# A nanobody against an HSP20-like chaperone from Rhizophagus

The starting design is a nanobody that lays its CDR3 loop along a strand of the target, an HSP20-like chaperone from Rhizophagus. All structures and binding outcomes here are computer predictions, not measurements.

Target: MNFDDSFRRMRRTFDDFFNDRCYRKPAIDVYNKSDEYVLHADVPGIQKSDVNVELVGDNNLVIEGEFKPYKGFDRNNLLVNERDCGKFRREIFLSCDLQVDKMSAVIENGILEVRLPKAQRTSSTGRKIEIN

Starting nanobody: EVQLQASGGGLVQAGGSLRLSCAASGSIGRIISMAWYRQSPGKERELVAKSIGGRTYYADSVKGRFTISNDAAKNTVDLQMNSLKPEDTAVYYCNADIADYYPDIRIVDTVWGQGTQVTVSS

Predicted structure:
């Protein structure tokens, strides 16, 4: 049994895994307008196929994807690496009911815009609470 | 910011036990849950145990053998692993969900600790 060999293998595997993990979070702004939420996320170099925007349940907005090297460059000869790389994920819980069939997402100029129209409170009859 | 440090891994024989610790530092009041995940080479990361809101959850493969618990004195969330099997060999990672609250919305982000290797020999 050789603990040092086990730790050396563990270290290398961890470094490889950590390089592929989401440890950078796209910066976001969220606007709370009367009829919708609007989210803007900085996603430089991200194409539509690189990002998933999903409403989980009725109220949990999930934005996930991966920053990849531009034009598929590999890490050979990479001398300075300041650009974001790797997988990313943001989760935003929204308290208002949403019109899930009307939400939209657009990427332009490296900014992801997600629009989430709010469901209007249209019930003209309240729900009575029975007193027993 | 919240920072997590996992420790306690090592080599153990089948049937043995290990205790992993995940120490949290920084703005720990924002933590709403902590969890342990594991990953074997070439496989996807999987949830092992989670602590949220005073409740605990376990993967089926570890129920009855693993216990997640808080140590408030050390600000750690520990994973006691008993009756270890070779199939439990993996890098174990802890994470925490962190909540930021704003009017009408909540933003939840995940912070990950470095992994700690657990190797179970047959």
């Amino acid at each position: 049994m050789n603990f040092d060999d086990s730790f050396r293998r563990m270290r290398r595997t961890f470094d490889d895994f950590f390089n592929d993990r989401c440890y950078r979070k796209p910066a976001i702004d969220v606007y709370n307008k009367s009829d919708e939420y609007v989210l803007h996320a900085d996603v430089p170099g991200i194409q539509k196929s690189d990002v998933n925007v999903e409403l989980v349940g009725d109220n949990n907005l999930v934005i996930e994807g991966e920053f990849k090297p531009y034009k598929g460059f590999d890490r050979n000869n990479l001398l300075v690496n300041e650009r974001d790389c790797g997988k990313f994920r943001r989760e935003i819980f929204l308290s208002c009911d949403l019109q899930v069939d009307k939400m939209s997402a657009v990427i332009e100029n490296g900014i992801l815009e997600v629009r989430l129209p709010k469901a209007q409170r249209t019930s003209s009859t309240g729900r009575k609470i029975e007193i027993n | 910011e919240v920072q997590l440090q996992a420790s306690g891994g090592g080599l153990v024989q089948a049937g043995g036990s290990l205790r992993l610790s995940c120490a949290a530092s920084g703005s720990i009041g924002r933590i709403i849950s902590m969890a342990w995940y594991r990953q074997s080479p070439g496989k996807e990361r999987e949830l092992v145990a989670k602590s949220i809101g005073g409740r605990t959850y376990y993967a089926d493969s570890v129920k009855g053998r693993f216990t997640i618990s808080n140590d408030a004195a050390k600000n750690t969330v520990d994973l006691q692993m008993n009756s270890l099997k070779p199939e439990d060999t993996a890098v174990y990672y802890c994470n925490a969900d962190i909540a930021d609250y704003y009017p009408d919305i909540r933003i939840v982000d995940t912070v990950w600790g470095q992994g700690t290797q657990v190797t179970v020999s047959s």

Numbering runs sequentially along each chain rather than following an antibody scheme. Binder Asp104, Arg106 and Val108 pair their backbones with target Ser95, Phe93 and Glu91, much like an added β-strand. Binder Ile105 rests on target Val30, Tyr37, Ile92 and Leu94, while binder Asp109 forms salt bridges with target Lys25 and Arg90. In the framework, binder Arg45 touches target Phe17.

Each round alters the reference, the best design so far. Substitutions are always in the binder, and in CDR3 unless noted.

## Round 1

Rank the p.Asp104Met, p.Ile105Tyr variant against the reference: which binds more strongly?

Prediction: The reference, by far. The variant has no reliable pose. Methionine cannot reproduce Asp104's hydrogen bond to target Asn32, and tyrosine may crowd the hydrophobic patch under Ile105.

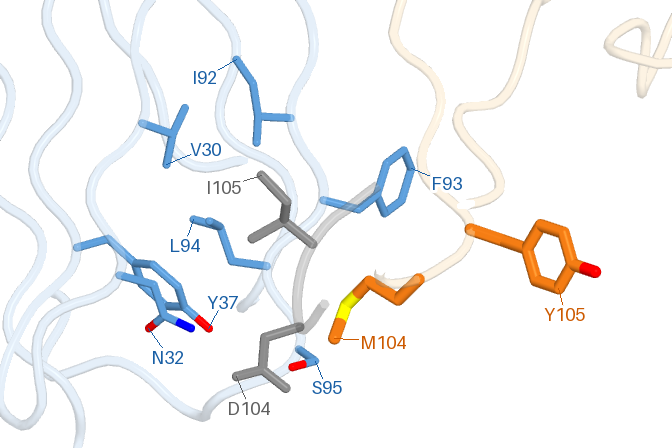
p.Ile105Tyr and p.Asp104Met overlaid on the reference pose near target Asn32, Tyr37 and Ile92, with old side chains gray, new ones orange and target residues blue. Each close-up shows one of several predicted models, with close polar atoms joined by dashes; the description keeps to bonds found in a majority of the models.

## Round 2

With p.Ile105Leu, p.Arg106Lys, p.Asp109Tyr and p.Thr110Arg, does binding match, exceed or fall short of the reference?

Prediction: It falls far short, and placement is uncertain. Losing Asp109's charge while adding arginine next door probably suits target Lys25 and Arg90 poorly.

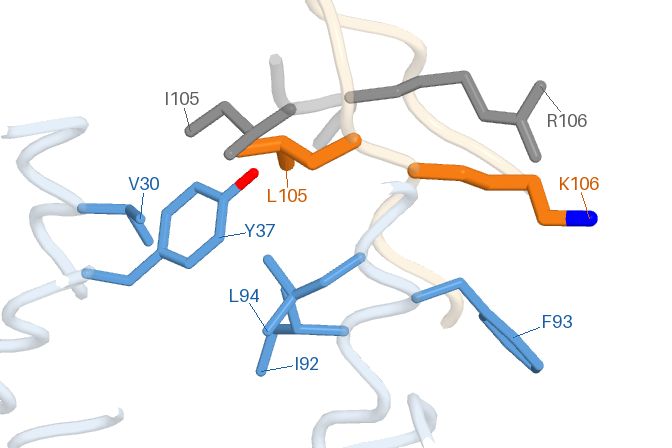
p.Ile105Leu and p.Arg106Lys beside target Val30, Tyr37 and Phe93.

## Round 3

Is binding impaired by p.Asp109Tyr with p.Thr110Glu?

Prediction: Yes, impaired. No dependable pose emerges. Thr110 only grazes target Lys25, so an acid there may be badly placed to replace Asp109's salt bridges.

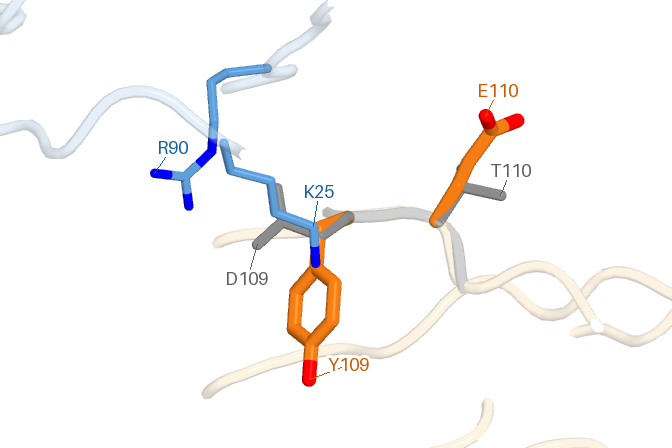
p.Asp109Tyr and p.Thr110Glu on the reference pose, near target Lys25 and Arg90.

## Round 4

Do p.Asp104Asn, p.Ile105Trp, p.Arg106Val and p.Asp109Trp make a stronger binder or a weaker one?

Prediction: A much weaker one, with no trustworthy pose. One tryptophan may overfill Ile105's site, and the other removes the charge that pairs with target Lys25 and Arg90.

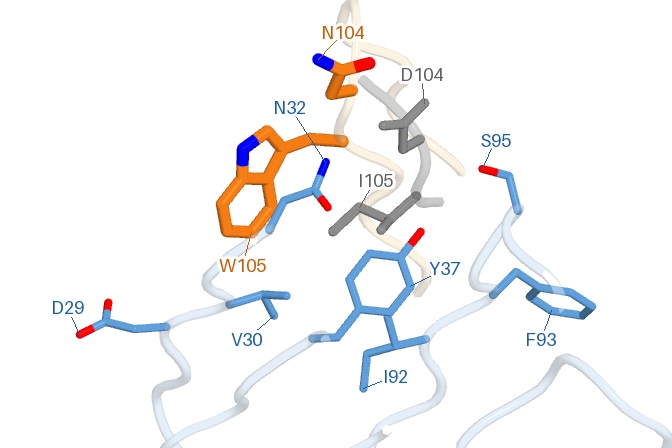
p.Asp104Asn and p.Ile105Trp on the reference pose, near target Val30, Asn32 and Tyr37.

## Round 5

Before p.Pro103Asn, p.Asp104Ile, p.Ile105His and p.Arg106Ile go on an order sheet, do they hurt binding?

Prediction: Yes, badly. The model cannot place the variant reliably. The polarity looks reversed, with hydrophobic isoleucine facing target Asn32 and polar histidine facing the hydrophobic patch.

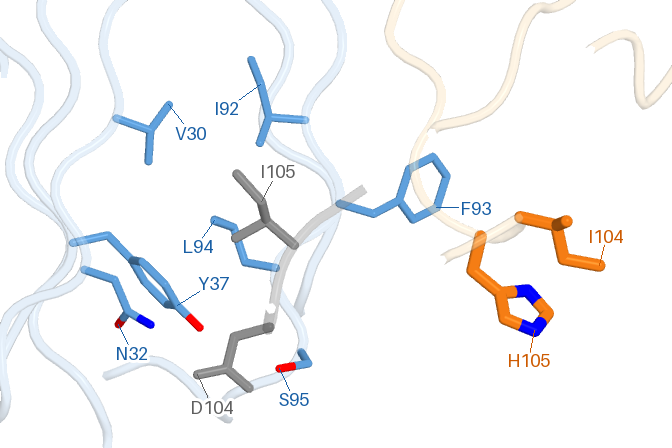
p.Ile105His and p.Asp104Ile on the reference pose, near target Asn32, Tyr37 and Leu94.

## Round 6

Which binds more strongly, the reference or the variant with p.Pro103Asn, p.Asp104Glu, p.Arg106Ile and p.Val108Leu?

Prediction: The reference. The variant's pose is uncertain even with Ile105 and Asp109 intact. Glutamate may overreach target Asn32, and replacing Pro103, which scarcely meets that residue, could loosen the loop.

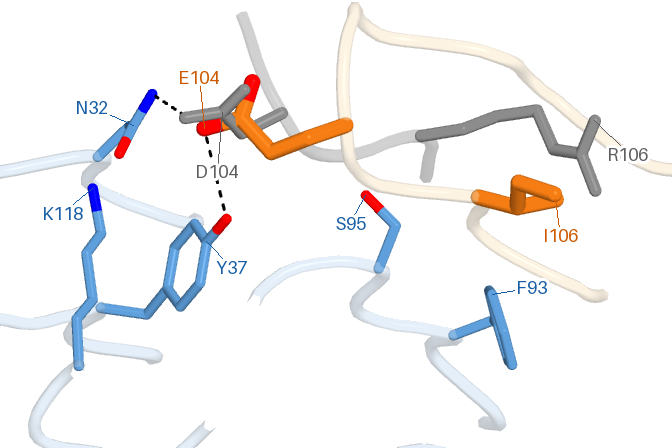
p.Asp104Glu and p.Arg106Ile beside target Asn32, Phe93 and Ser95.

## Round 7

Does a variant with p.Pro103Asn, p.Asp104Trp, p.Ile105Leu and p.Thr110Gln retain, exceed or fall short of the reference's binding?

Prediction: It falls far short, without a convincing pose. Tryptophan seems too large for Asp104's polar site by target Asn32 and Ser95, though the other substitutions may contribute.

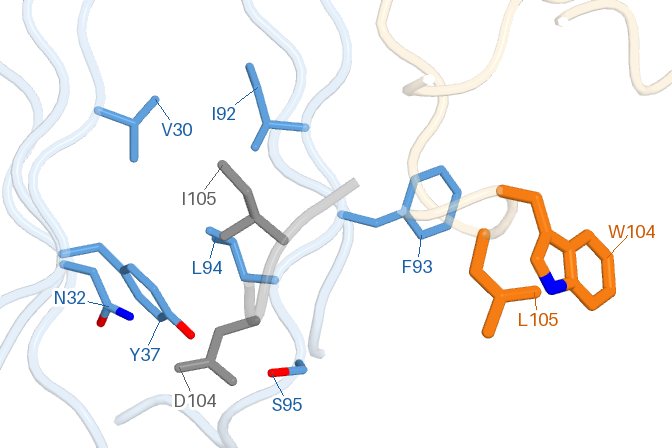
p.Asp104Trp and p.Ile105Leu on the reference pose, near target Asn32, Tyr37 and Ser95.

## Round 8

Do p.Asp104Thr, p.Arg106Tyr, p.Ile107Val and p.Val108Tyr impair binding?

Prediction: No, it is roughly preserved. The pose differs, but the backbone pairing survives. Thr104 hydrogen-bonds to target Tyr37 instead of Asn32 and touches target Cys96. Tyr106 and Val107 keep their predecessors' packing on target Phe93 and Ile92, respectively. Tyr108 leaves target Phe93 for Met10 and Glu91. The reference stays.

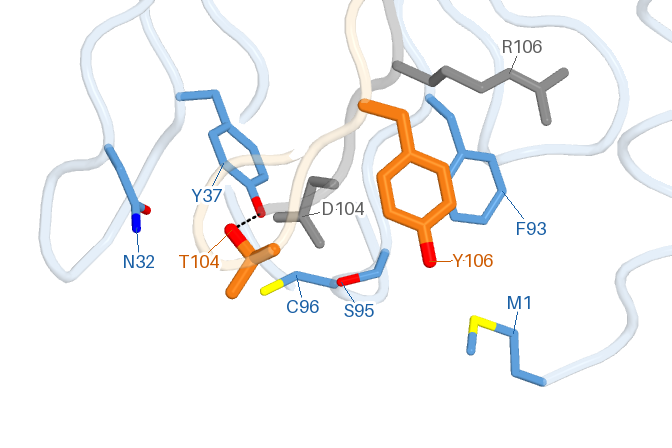
p.Asp104Thr and p.Arg106Tyr near target Tyr37, Phe93 and Cys96, with the old binder laid onto the new pose.

## Round 9

Which better describes the p.Val108Gly, p.Thr110Val variant: stronger than the reference, or weaker?

Prediction: Far weaker, with no settled pose. Glycine removes the side chain lying on target Phe93, and its flexibility may undermine backbone pairing with target Glu91.

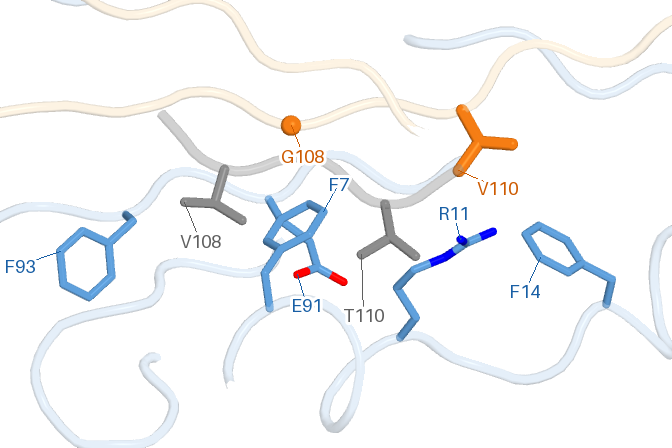
p.Val108Gly and p.Thr110Val with target Phe14, Glu91 and Phe93.

## Round 10

Before ordering p.Asp97Lys with p.Asp104Thr, should we expect binding to suffer?

Prediction: No, it improves, and this variant becomes the reference. Lys97 forms a salt bridge with target Glu91, where Asp97 had no stable contact. Thr104 keeps the bonds to target Asn32 and Ser95 and adds one to target Tyr37. The pose shifts, and binder Arg45 leaves target Phe17. Either substitution could account for the gain.

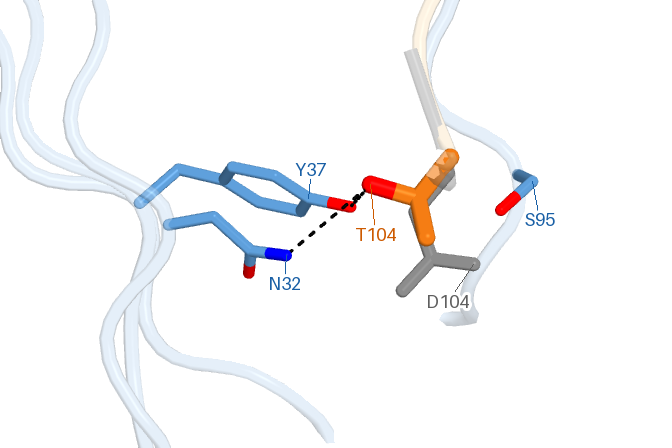
p.Asp104Thr beside target Asn32, Tyr37 and Ser95.

## Round 11

Rank the variant with p.Thr104Pro, p.Ile105Val, p.Val108Ser and p.Asp109Ser against the reference: which binds more strongly?

Prediction: The reference, by a wide margin. Backbone pairing persists in a shifted pose, but side-chain contacts thin out. Pro104 lacks threonine's hydrogen bonds, Val105 touches only target Tyr37, and Ser108 loses target Phe93. Ser109 trades its salt bridges for contact with target Tyr23. A new salt bridge from binder Asp100 to target Arg24, and packing of binder Ile107 on target Ile28, apparently cannot compensate.

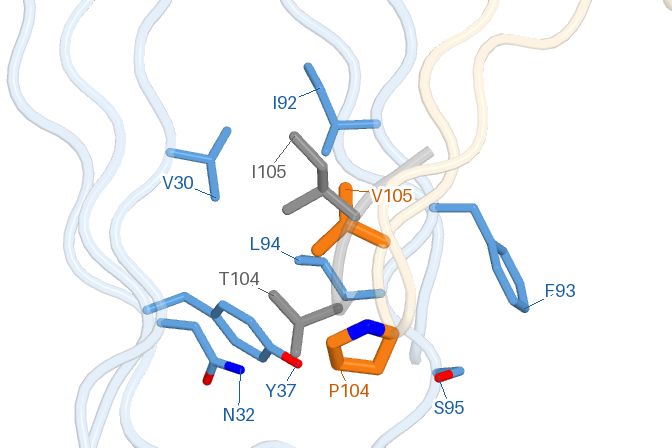
p.Thr104Pro and p.Ile105Val near target Asn32, Tyr37 and Ile92, with the old binder laid onto the new pose.

## Round 12

With p.Thr104Ile, p.Arg106Lys, p.Ile107Val and p.Asp109Ser, does binding match, exceed or fall short of the reference?

Prediction: It falls far short, and the pose is unresolved. Both ends of the segment probably suffer, losing the hydroxyl that bonds to target Asn32 and Tyr37 and the acid that meets target Lys25 and Arg90.

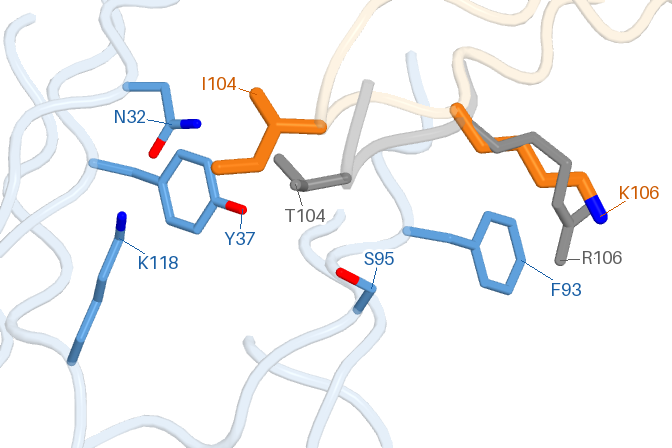
p.Thr104Ile and p.Arg106Lys on the reference pose, near target Asn32, Tyr37 and Phe93.

## Round 13

Is binding impaired by p.Ile52Glu in CDR2, together with p.Asp100Glu, p.Ile105Val and p.Arg106Met?

Prediction: No, it is about the same, so the reference stays. The pose shifts, and Val105 keeps only target Tyr37 from isoleucine's patch. Met106 preserves arginine's backbone bond and packing with target Phe93. Positions 52 and 100 make no lasting contact before or after. Another substitution may offset the lost packing, but the contacts do not show which.

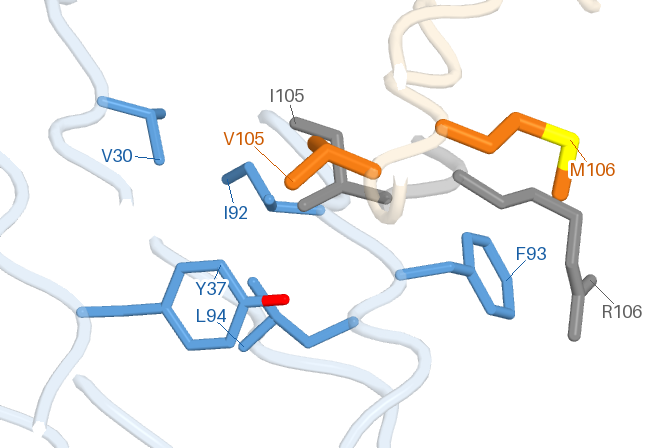
p.Ile105Val and p.Arg106Met beside target Tyr37, Ile92 and Phe93.

## Round 14

Do p.Ile28Gly and p.Met34Arg in CDR1, with p.Asp100Asn and p.Arg106Met, make a stronger binder or a weaker one?

Prediction: A much stronger one, and all four carry forward into the new reference. The pose shifts, yet Met106 meets target Phe93 as arginine did, and the other positions have no steady target contact before or after. Uncharged, flexible methionine plausibly suits an aromatic ring, but the contacts do not explain so large a gain, and no single substitution can claim it.

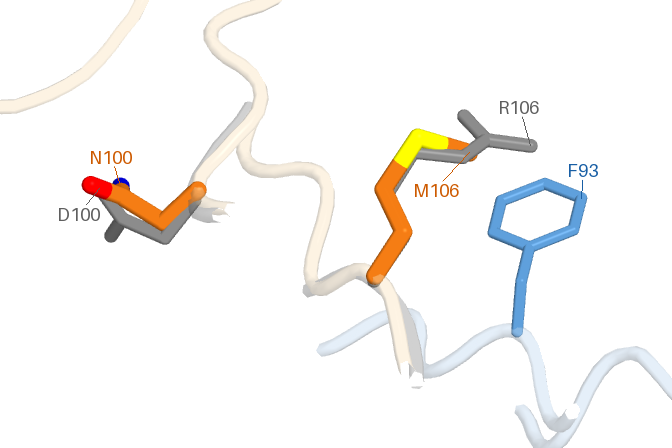
p.Arg106Met and p.Asp100Asn, shown with target Phe93.

## Round 15

Before p.Thr104Gly and p.Ile105Val go on an order sheet, do they hurt binding?

Prediction: Yes, binding suffers. In a shifted pose, Gly104 bonds to target Tyr37 and Ser95 through its backbone alone, while binder Pro103's backbone picks up target Asn32. Val105 again touches only target Tyr37. Losing both the hydroxyl and some packing probably outweighs the new bond.

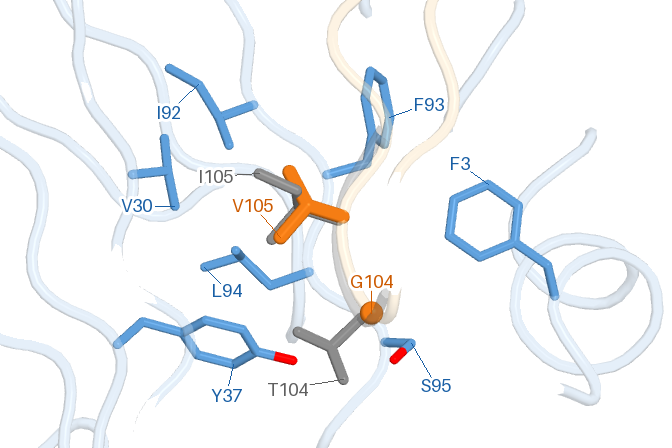
p.Thr104Gly and p.Ile105Val near target Val30, Tyr37 and Ser95, with the old binder laid onto the new pose.

## Round 16

Which binds more strongly, the reference or the variant with p.Arg34Met in CDR1, p.Asn100Glu, p.Thr104Gly and p.Ile105Val?

Prediction: The reference, by far. The pose shifts, Gly104 and Pro103 bond as in round 15, and Val105 reaches target Val30, Tyr37 and Leu94 but not Ile92. The steeper drop suggests that binder Arg34, Asn100 or both help indirectly, since neither position makes steady target contact.

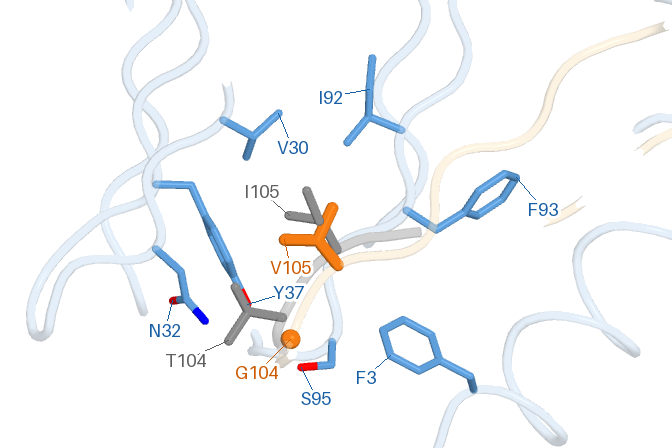
p.Thr104Gly and p.Ile105Val near target Val30, Asn32 and Tyr37, with the old binder laid onto the new pose.

## Round 17

Does the p.Ile105Trp, p.Val108Tyr variant retain, exceed or fall short of the reference's binding?

Prediction: It falls far short, with no credible pose. Tyr108 is tolerated in round 8, albeit among different neighbors, so the likelier cause is tryptophan crowding the patch around target Val30 and Ile92.

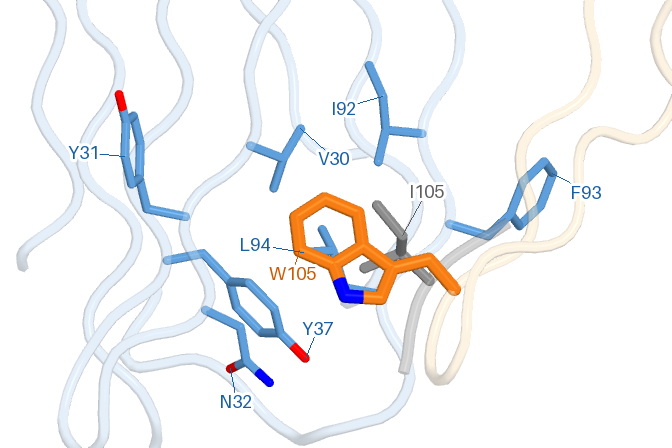
p.Ile105Trp on the reference pose, near target Val30, Tyr37, Ile92 and Leu94.

## Round 18

Do p.Thr104Leu, p.Ile107Leu, p.Val108Pro and p.Asp109Ser impair binding?

Prediction: Yes, severely, and placement is unreliable. Proline has no backbone NH to offer target Glu91, Leu104 lacks threonine's hydroxyl, and Ser109 lacks aspartate's charge. Any of these could contribute.

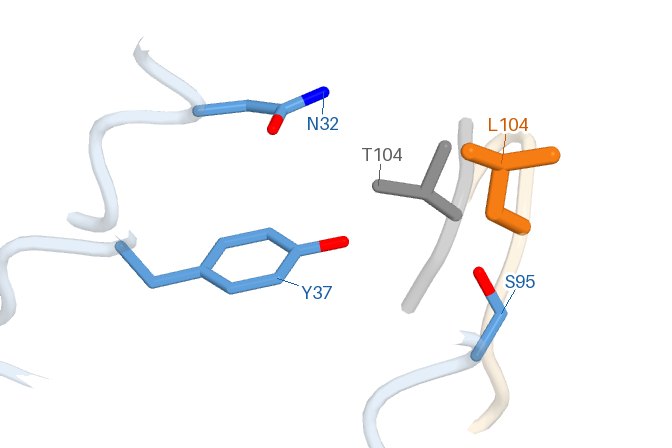
p.Thr104Leu on the reference pose, near target Asn32, Tyr37 and Ser95.

## The best design

The round 14 variant is the overall best, predicted to bind far more strongly than the start, with a confidently modelled interface. It carries p.Ile28Gly, p.Met34Arg, p.Asp97Lys, p.Asp100Asn, p.Asp104Thr and p.Arg106Met. Binder Glu1 forms a salt bridge with target Lys25, while binder Lys97's bridge from round 10 is not among the final contacts.

Final nanobody: EVQLQASGGGLVQAGGSLRLSCAASGSGGRIISRAWYRQSPGKERELVAKSIGGRTYYADSVKGRFTISNDAAKNTVDLQMNSLKPEDTAVYYCNAKIANYYPTIMIVDTVWGQGTQVTVSS

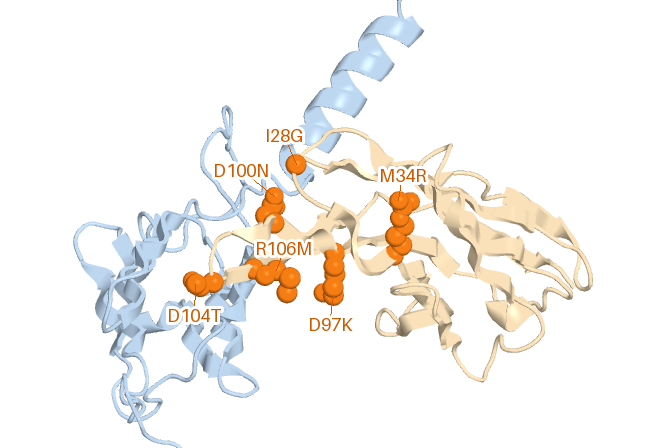
The whole final complex, with the target pale blue, the binder pale orange and side chains that differ from the start as orange spheres.

## What this target wants

The predictions favor an extended CDR3 whose residues 104 to 109 carry the interface, pairing backbones with target Glu91, Phe93 and Ser95. Every variant combines substitutions, so individual preferences are inferences.

At binder position 104, they favor a small polar side chain, particularly threonine, reaching target Asn32 and Tyr37. At 105, isoleucine covers the hydrophobic patch best; valine covers less, and leucine or rings appear only in variants predicted to be much weaker. Position 106 accepts methionine, arginine or tyrosine against target Phe93. Isoleucine at 107 and valine at 108 supply packing on target Ile92 and Phe93, though valine and tyrosine, respectively, are tolerated together. Position 109 favors aspartate, facing target Lys25 and Arg90. Away from this segment, binder Arg34 and Asn100 look worth keeping together.

The predictions argue against bulky side chains at 104 or 105, glycine or proline at 104 or 108, and removing the negative charge at 109.